Scientist: The target is a zinc-binding Pro-Ala-Ala-Arg (PAAR) domain protein from Pseudomonadota: MSKPLIIVGDSHSHGGNVLNSSADMDIGGKLVACEGDEALCHVHGLTKIGAATSNITCGGRRVACDGDRLACGAVLKASQDAVDCF

The starting antibody Fv, numbered sequentially along each chain, is: VH: EVQLVQSGAEVKKPGSSVKVSCKASGGSIRNNLFSWVRQAPGQGLEWMGGIILLFDIINYAQKFQGRVTITADESTSTAYMELSSLRSEDTAVYYCARYDFTSGGGVGYSWGQGTLVTVSS VL: NFMLTQPHSVSESPGKTVTISCTRSSGSIDDYYMYWYQQRPGSAPTTVIYRDDERPSGVPDRFSGSIDSSSNSASLTISGLKTEDEADYYCQSFDGPKIRMVFGGGTKLTVL

A model of the two together, with the target as the first chain:
Amino acid sequence: MSKPLIIVGDSHSHGGNVLNSSADMDIGGKLVACEGDEALCHVHGLTKIGAATSNITCGGRRVACDGDRLACGAVLKASQDAVDCF
Amino acid sequence: EVQLVQSGAEVKKPGSSVKVSCKASGGSIRNNLFSWVRQAPGQGLEWMGGIILLFDIINYAQKFQGRVTITADESTSTAYMELSSLRSEDTAVYYCARYDFTSGGGVGYSWGQGTLVTVSS
Amino acid sequence: NFMLTQPHSVSESPGKTVTISCTRSSGSIDDYYMYWYQQRPGSAPTTVIYRDDERPSGVPDRFSGSIDSSSNSASLTISGLKTEDEADYYCQSFDGPKIRMVFGGGTKLTVL
């Protein structure tokens, strides 16, 4: 079951966006997001992507996928459907 | 490797305003968090506010709400902080700090050299 | 709102190890990254630890950061102390719901 990758700028269920990426991989000029990357939550402030569920790593960190959570519990939403996690 | 160059020291009278600039080297500032932090003589660091252009986010510390205005000009890669209705307790070194989200998150904040603003009667 | 509490000062001899604590008064320290800054007299702050425990390029590996979830605190540890490490050290984290930075009160490190 595959799910789209998260990139910088993707939104989440609490409102707000993924702010940065520690990865060196991009889709369409926007970097792929990984666990530990920072996000703004309109409810919880400047927080981070929690444990990611994919088996794909970049720079030693798991790549975040649609449905993964921020540390504050918000659910990430992928904006692209060209590249999936496996 | 990011350099931040701030405008020079200023001496101001109470009731006036000051606008401090912070010019960033190295490309677009849209994906940056610019924060303004001041330090009064002998004191610690105090956050004043910040801006992220990419997300149209501007935040001010409640203490400065109504007196501070933070802007940025993408075409010149420059962030600005203006503080109005100056008082003697506003005498401080004013720092800009930049966090660049596009470079892989990799280095934390880079700090400008500081701008001394002296408010005296 | 929360506070970050640091000791006012610490001192230690060259070659020894010092640890500077930073305790968050409310909210979980695990939900947000901790940052550490060094400020030498007359100079701007510089980042020595970001994202809890990562060092920027050029910062010696004798600087390390750690988080203790059970005490809701962070620590900056400097081993092999050198006289040039004498400075003020600030911890910093973020406060929801916005991009607000919260600084600790600072710790003056004296190397004797």

Every structure and binding outcome here is predicted rather than measured.

Histidine in place of heavy-chain Gly104: keep or toss, binding-wise?

Colleague: Toss; predicted binding worsens. Neither the starting design nor this CDR-H3 mutant settles into a reliable position on the target, so contacts can't explain the difference. The starting design remains the parent.

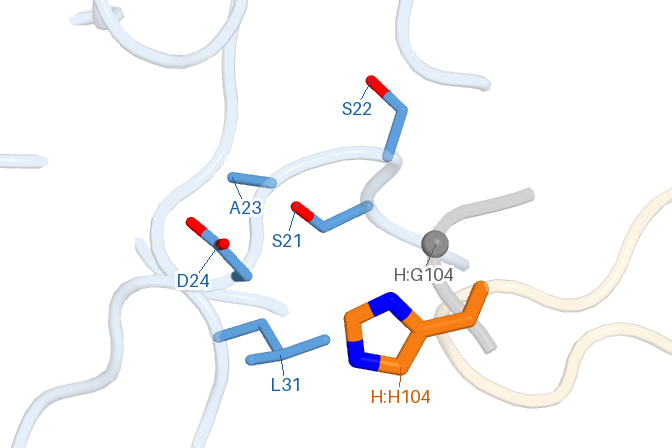
Histidine in place of heavy-chain Gly104, with the old residue gray, the new one orange, and target Ser21, Ser22, Ala23, Asp24 and Leu31 blue. Dashes in these pictures mark polar contacts in a single prediction; the text counts only contacts that most of the models share.

Scientist: What does tyrosine in place of heavy-chain Phe55 do to binding?

Colleague: It greatly strengthens predicted binding. The antibody now docks convincingly, with this CDR-H2 tyrosine resting against target Asn17 and Leu19. Tyrosine keeps the ring and adds a hydroxyl, which may suit a patch that pairs a polar amide with a hydrophobic side chain. This mutant becomes the parent.

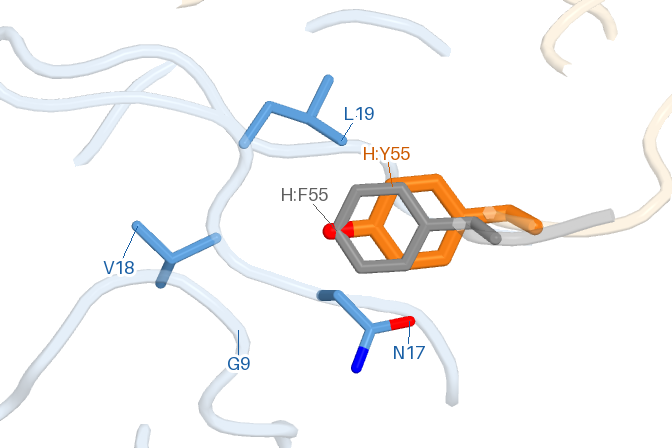
Tyrosine in place of heavy-chain Phe55, with target Gly9, Asn17, Val18 and Leu19.

Scientist: Would you expect alanine in place of light-chain Pro56 to help the antibody engage the target?

Colleague: No, modelled engagement seems unaffected. Neither residue makes lasting contact with the target from this CDR-L2 position, so the proline ring probably matters little to the interface. The parent stays.

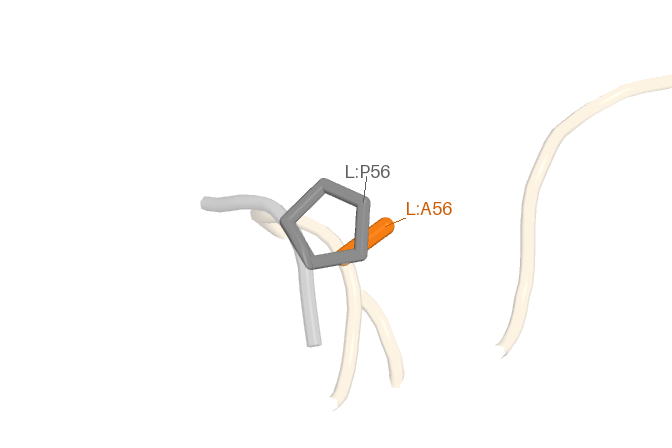
Alanine in place of light-chain Pro56, with no target residue near enough to show.

Scientist: How does phenylalanine in place of light-chain Asp30 affect affinity?

Colleague: Predicted affinity decreases sharply. In the parent, this CDR-L1 residue hydrogen-bonds through its backbone to target Lys48, whereas the mutant can't be placed with confidence. Phenylalanine has the same backbone, so the side chain is the likely cause: a small acid may suit the neighborhood of a lysine better than a bulky ring does. Aspartate stays.

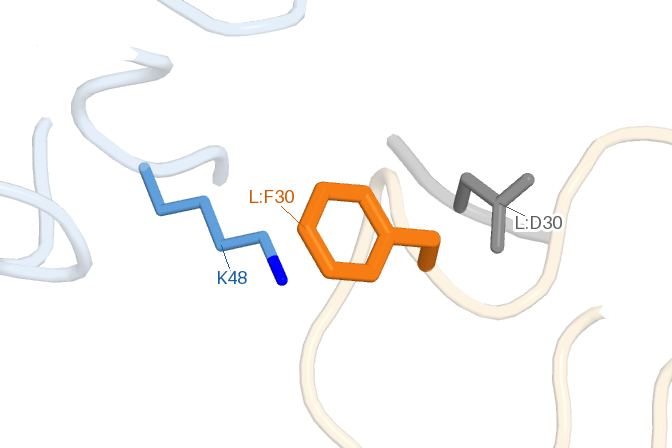
Phenylalanine in place of light-chain Asp30, with target Lys48.

Scientist: Would the mutant with leucine in place of light-chain Ile99 outcompete the parent?

Colleague: No, it is predicted to lose. This CDR-L3 isoleucine sits against target Leu46, and leucine reaches target Leu40 and Gly45 as well. Heavy-chain Tyr55 also picks up target Leu40, but heavy-chain Phe101 loses its backbone hydrogen bond to target Asn20. The different branching may shift the fit in a way the extra packing doesn't repay, so isoleucine stays.

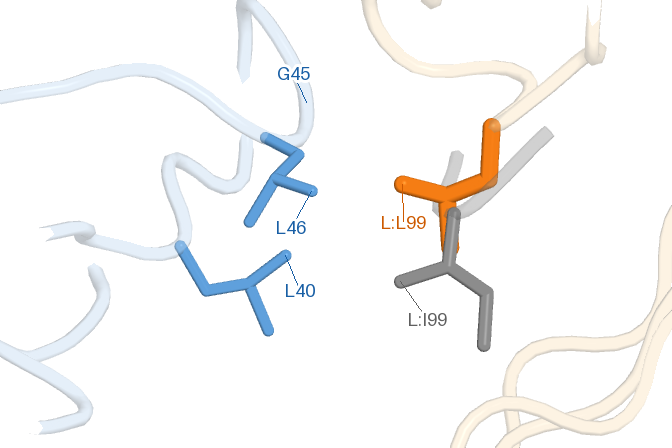
Leucine in place of light-chain Ile99, with target Leu40, Gly45 and Leu46.

Scientist: Is it true that aspartate in place of heavy-chain Ser103 would leave binding unaffected?

Colleague: Yes, computed binding is essentially unchanged. The CDR-H3 serine shares a backbone-to-backbone hydrogen bond with target Ser21, while aspartate only grazes that residue. The bond apparently contributes little, but the mutation offers no gain and isn't adopted.

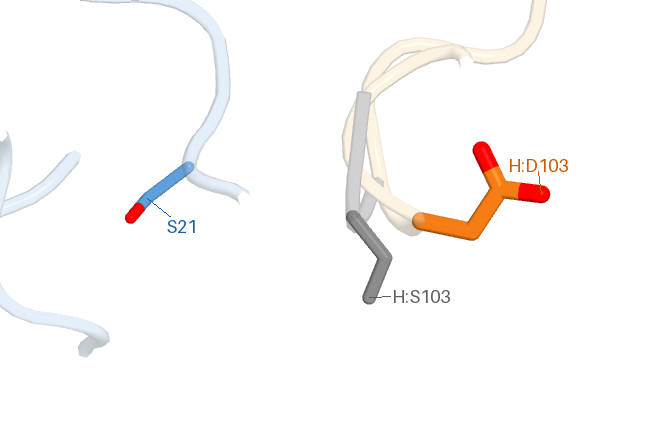
Aspartate in place of heavy-chain Ser103, with target Ser21.

Scientist: Methionine in place of light-chain Pro97: keep or toss?

Colleague: Toss; modelled binding worsens. The CDR-L3 proline brushes target His42 through Gly45, while methionine holds no consistent contact. Light-chain Arg51 gains a hydrogen bond to target Asn20 and packing against target Glu38, but light-chain Gly96 loses its backbone hydrogen bond with target Gly45. Proline's rigidity may hold its neighbor in position for that bond.

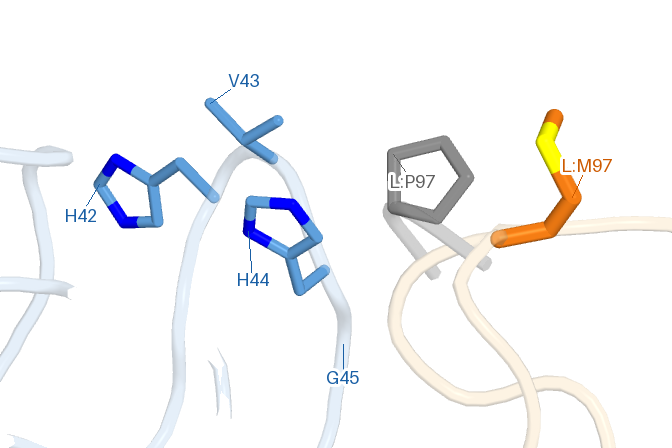
Methionine in place of light-chain Pro97, with target His42, Val43, His44 and Gly45.

Scientist: What does asparagine in place of heavy-chain Phe101 do to binding?

Colleague: It severely weakens predicted binding. This CDR-H3 phenylalanine lies against target Leu19, Asn20 and Leu46, and its backbone hydrogen-bonds to that same Asn20. With asparagine, no dependable docking emerges. A small polar amide probably can't replace a ring spanning two leucines, so phenylalanine stays.

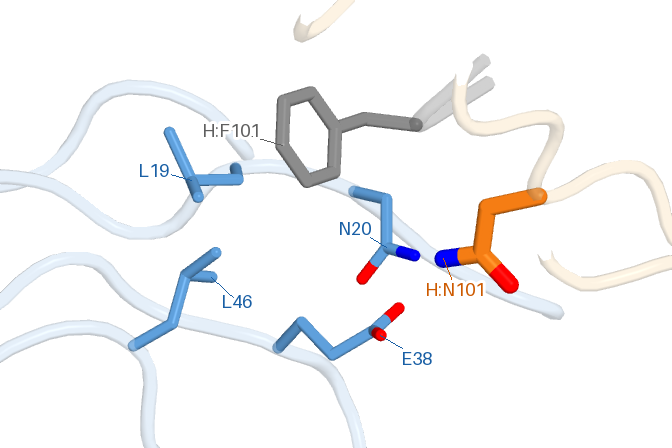
Asparagine in place of heavy-chain Phe101, overlaid on the parent's pose, with target Leu19, Asn20, Glu38 and Leu46.

Scientist: Would you expect tyrosine in place of light-chain Asp30 to help engagement?

Colleague: No, it is expected to hinder engagement badly. The parent's arrangement, with its backbone bond to target Lys48, again gives way to an uncertain placement. Tyrosine fares like phenylalanine despite its hydroxyl, which suggests that ring bulk or the lost negative charge is the trouble. The parent stands.

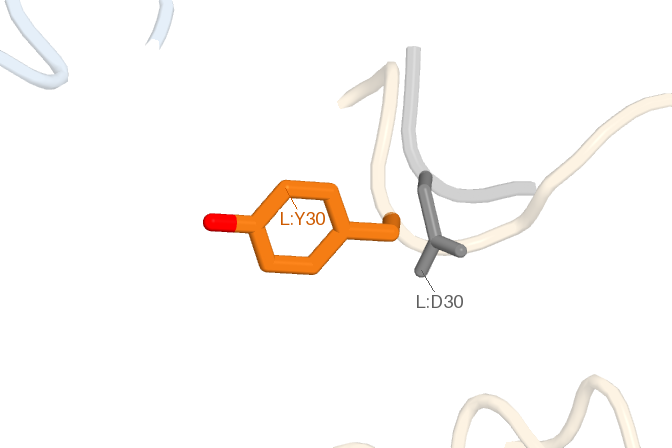
Tyrosine in place of light-chain Asp30, with no target residue near enough to show.

Scientist: Evaluate the effect of glutamate in place of light-chain Asp31 on affinity.

Colleague: Computed affinity decreases. This CDR-L1 position keeps its backbone hydrogen bond to target Thr47. Elsewhere, light-chain Arg51 gains packing against target Glu38, while heavy-chain Tyr55 loses its packing against target Asn17. The charge is unchanged, so the longer acid may nudge the overall fit, though the local contacts don't show how. The mutation is dropped.

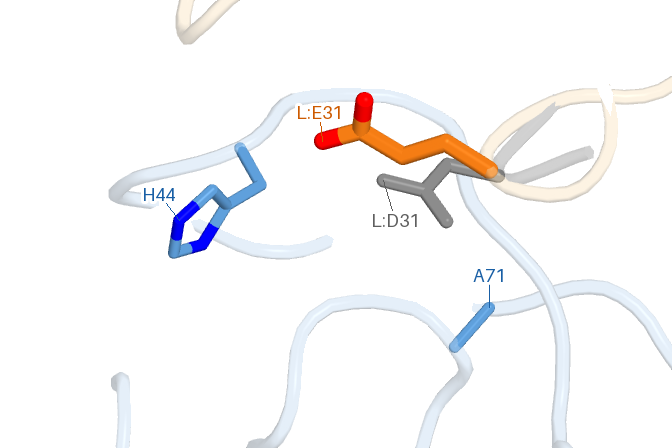
Glutamate in place of light-chain Asp31, with target His44 and Ala71.

Scientist: Would the mutant with methionine in place of light-chain Phe94 outcompete the parent?

Colleague: No, it is predicted to lose by a wide margin. The CDR-L3 phenylalanine presses against target Leu46, and with methionine the antibody has no well-defined position. Both are hydrophobic, so the ring's flat, rigid shape is probably what counts. The parent is unchanged.

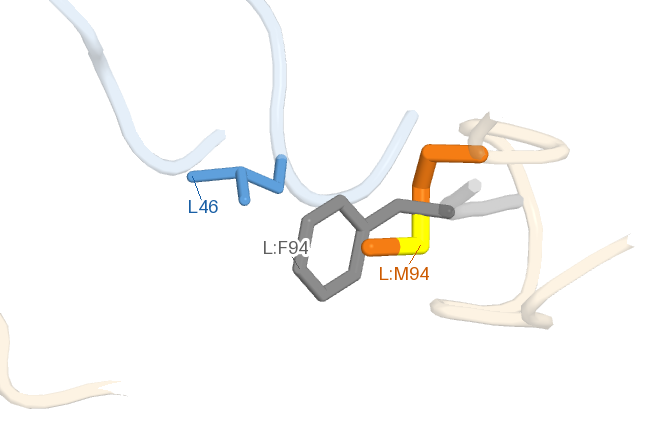
Methionine in place of light-chain Phe94, with target Leu46.

Scientist: Is it true that tyrosine in place of light-chain Phe94 would leave binding unaffected?

Colleague: No, predicted binding rises, and this becomes the parent. The ring still meets target Leu46, consistent with a preference for aromatics here. Light-chain Glu54 gains a salt bridge with target Arg61. However, heavy-chain Phe101 loses its backbone bond to target Asn20 and its packing against target Leu46, and light-chain Gly96 loses its bond with target Gly45. That mixed exchange doesn't clearly explain the gain.

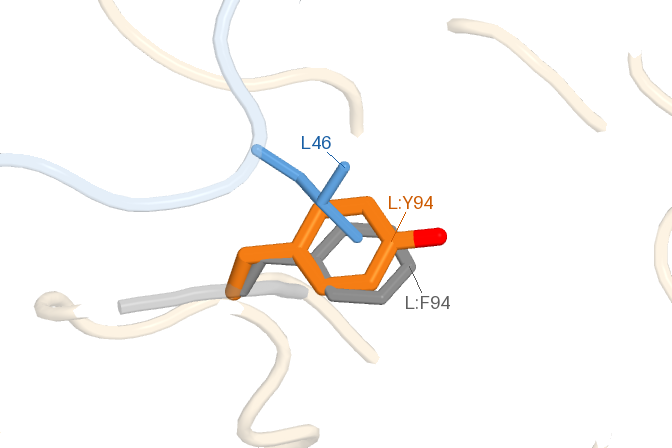
Tyrosine in place of light-chain Phe94, with target Leu46.

Scientist: Leucine in place of light-chain Lys98: keep or toss?

Colleague: Keep; modelled binding improves. The CDR-L3 lysine only skims target Gly45 and Leu46. Leucine nestles against target His42 and forms backbone-to-backbone hydrogen bonds with target His42 and Leu46. Light-chain Gly96 gains a similar bond with target His44, although the salt bridge from light-chain Glu54 to target Arg61 disappears. A shorter, uncharged side chain may let the two backbones approach more closely.

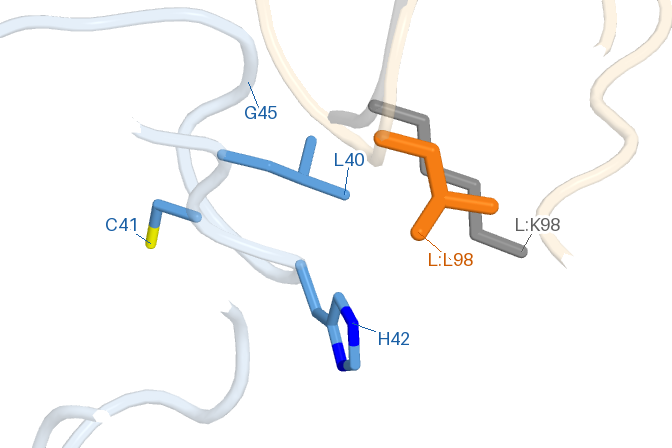
Leucine in place of light-chain Lys98, with target Leu40, Cys41, His42 and Gly45.

Scientist: What does tyrosine in place of light-chain Asp31 do to this new parent's binding?

Colleague: It strengthens predicted binding and is carried forward. Aspartate contacts target Ala71 and bonds through its backbone to target Thr47. Tyrosine preserves both contacts and extends to target His44 and Cys72, probably because a ring offers a broad face that neither acid has. That apparently outweighs two losses: the backbone bond from light-chain Asp30 to target Lys48, and the packing of light-chain Tyr32 against target Thr47.

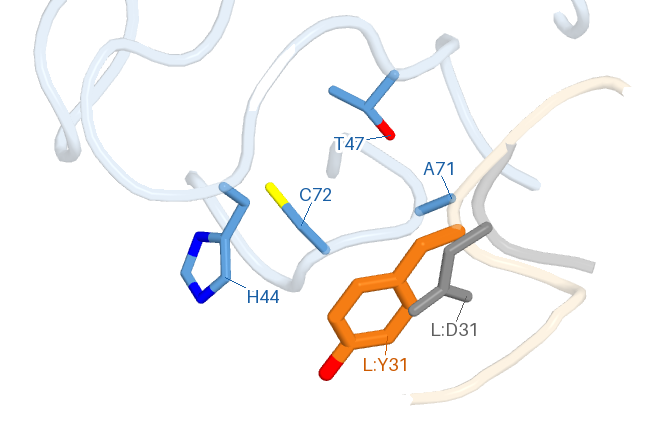
Tyrosine in place of light-chain Asp31, with target His44, Thr47, Ala71 and Cys72.

Scientist: Would you expect glutamine in place of heavy-chain Asp100 to help engagement?

Colleague: No, predicted engagement is about the same. Although this position lies in CDR-H3, neither residue stays in touch with the target, which may be why removing the charge matters so little. Aspartate stays.

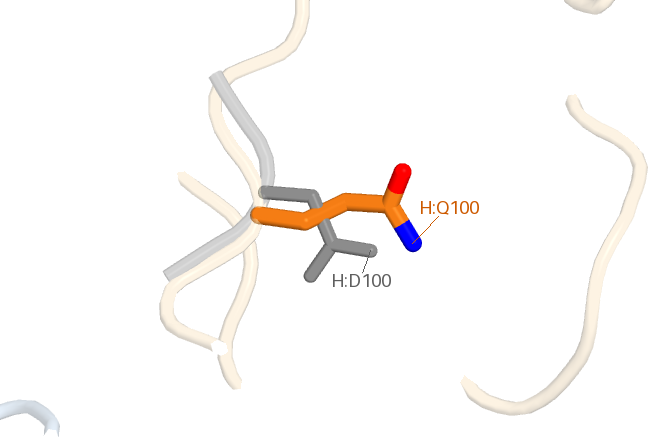
Glutamine in place of heavy-chain Asp100, with no target residue near enough to show.

Scientist: Which design comes out best overall?

Colleague: The one combining heavy-chain Tyr55 with light-chain Tyr31, Tyr94 and Leu98. Its interface is confidently modelled, and it is predicted to bind far better than the starting design: VH: EVQLVQSGAEVKKPGSSVKVSCKASGGSIRNNLFSWVRQAPGQGLEWMGGIILLYDIINYAQKFQGRVTITADESTSTAYMELSSLRSEDTAVYYCARYDFTSGGGVGYSWGQGTLVTVSS VL: NFMLTQPHSVSESPGKTVTISCTRSSGSIDYYYMYWYQQRPGSAPTTVIYRDDERPSGVPDRFSGSIDSSSNSASLTISGLKTEDEADYYCQSYDGPLIRMVFGGGTKLTVL

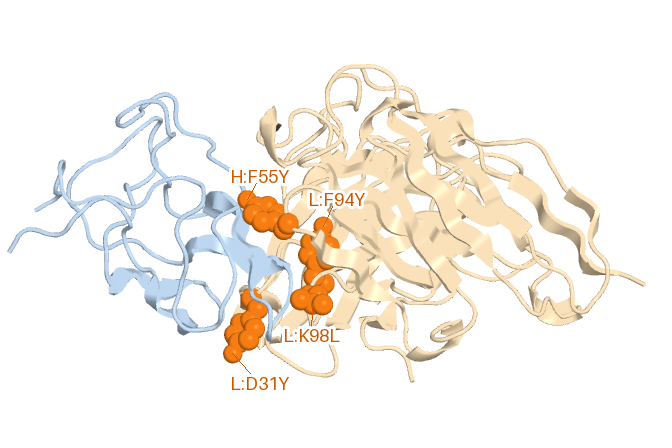
The final complex, with the target pale blue, the antibody pale orange and the mutated side chains as orange spheres.

Scientist: So what does this target want from a binder?

Colleague: The predictions favor aromatic and hydrophobic side chains over its leucines. Heavy-chain Tyr55 and Phe101 cover target Leu19, heavy-chain Ile57 meets target Leu40, and light-chain Tyr32, Tyr94 and Ile99 gather around target Leu46. They also favor a ring at light-chain position 31, against target His44, Ala71 and Cys72, and a CDR-L3 whose Gly96, Pro97 and Leu98 allow backbone pairing with the target.

The modelled interface satisfies the target's charges too, though no mutant tests these partners directly. Target Glu38 takes hydrogen bonds from heavy-chain Tyr99 and light-chain Tyr35 and a salt bridge from light-chain Arg51, while target Lys48 pairs with light-chain Asp52. Light-chain Tyr33 lies against both target residues.

The predictions disfavor giving up the ring at heavy-chain position 101 or light-chain position 94. In the light chain, they also argue against aromatics at 30, glutamate at 31, methionine at 97 and leucine at 99.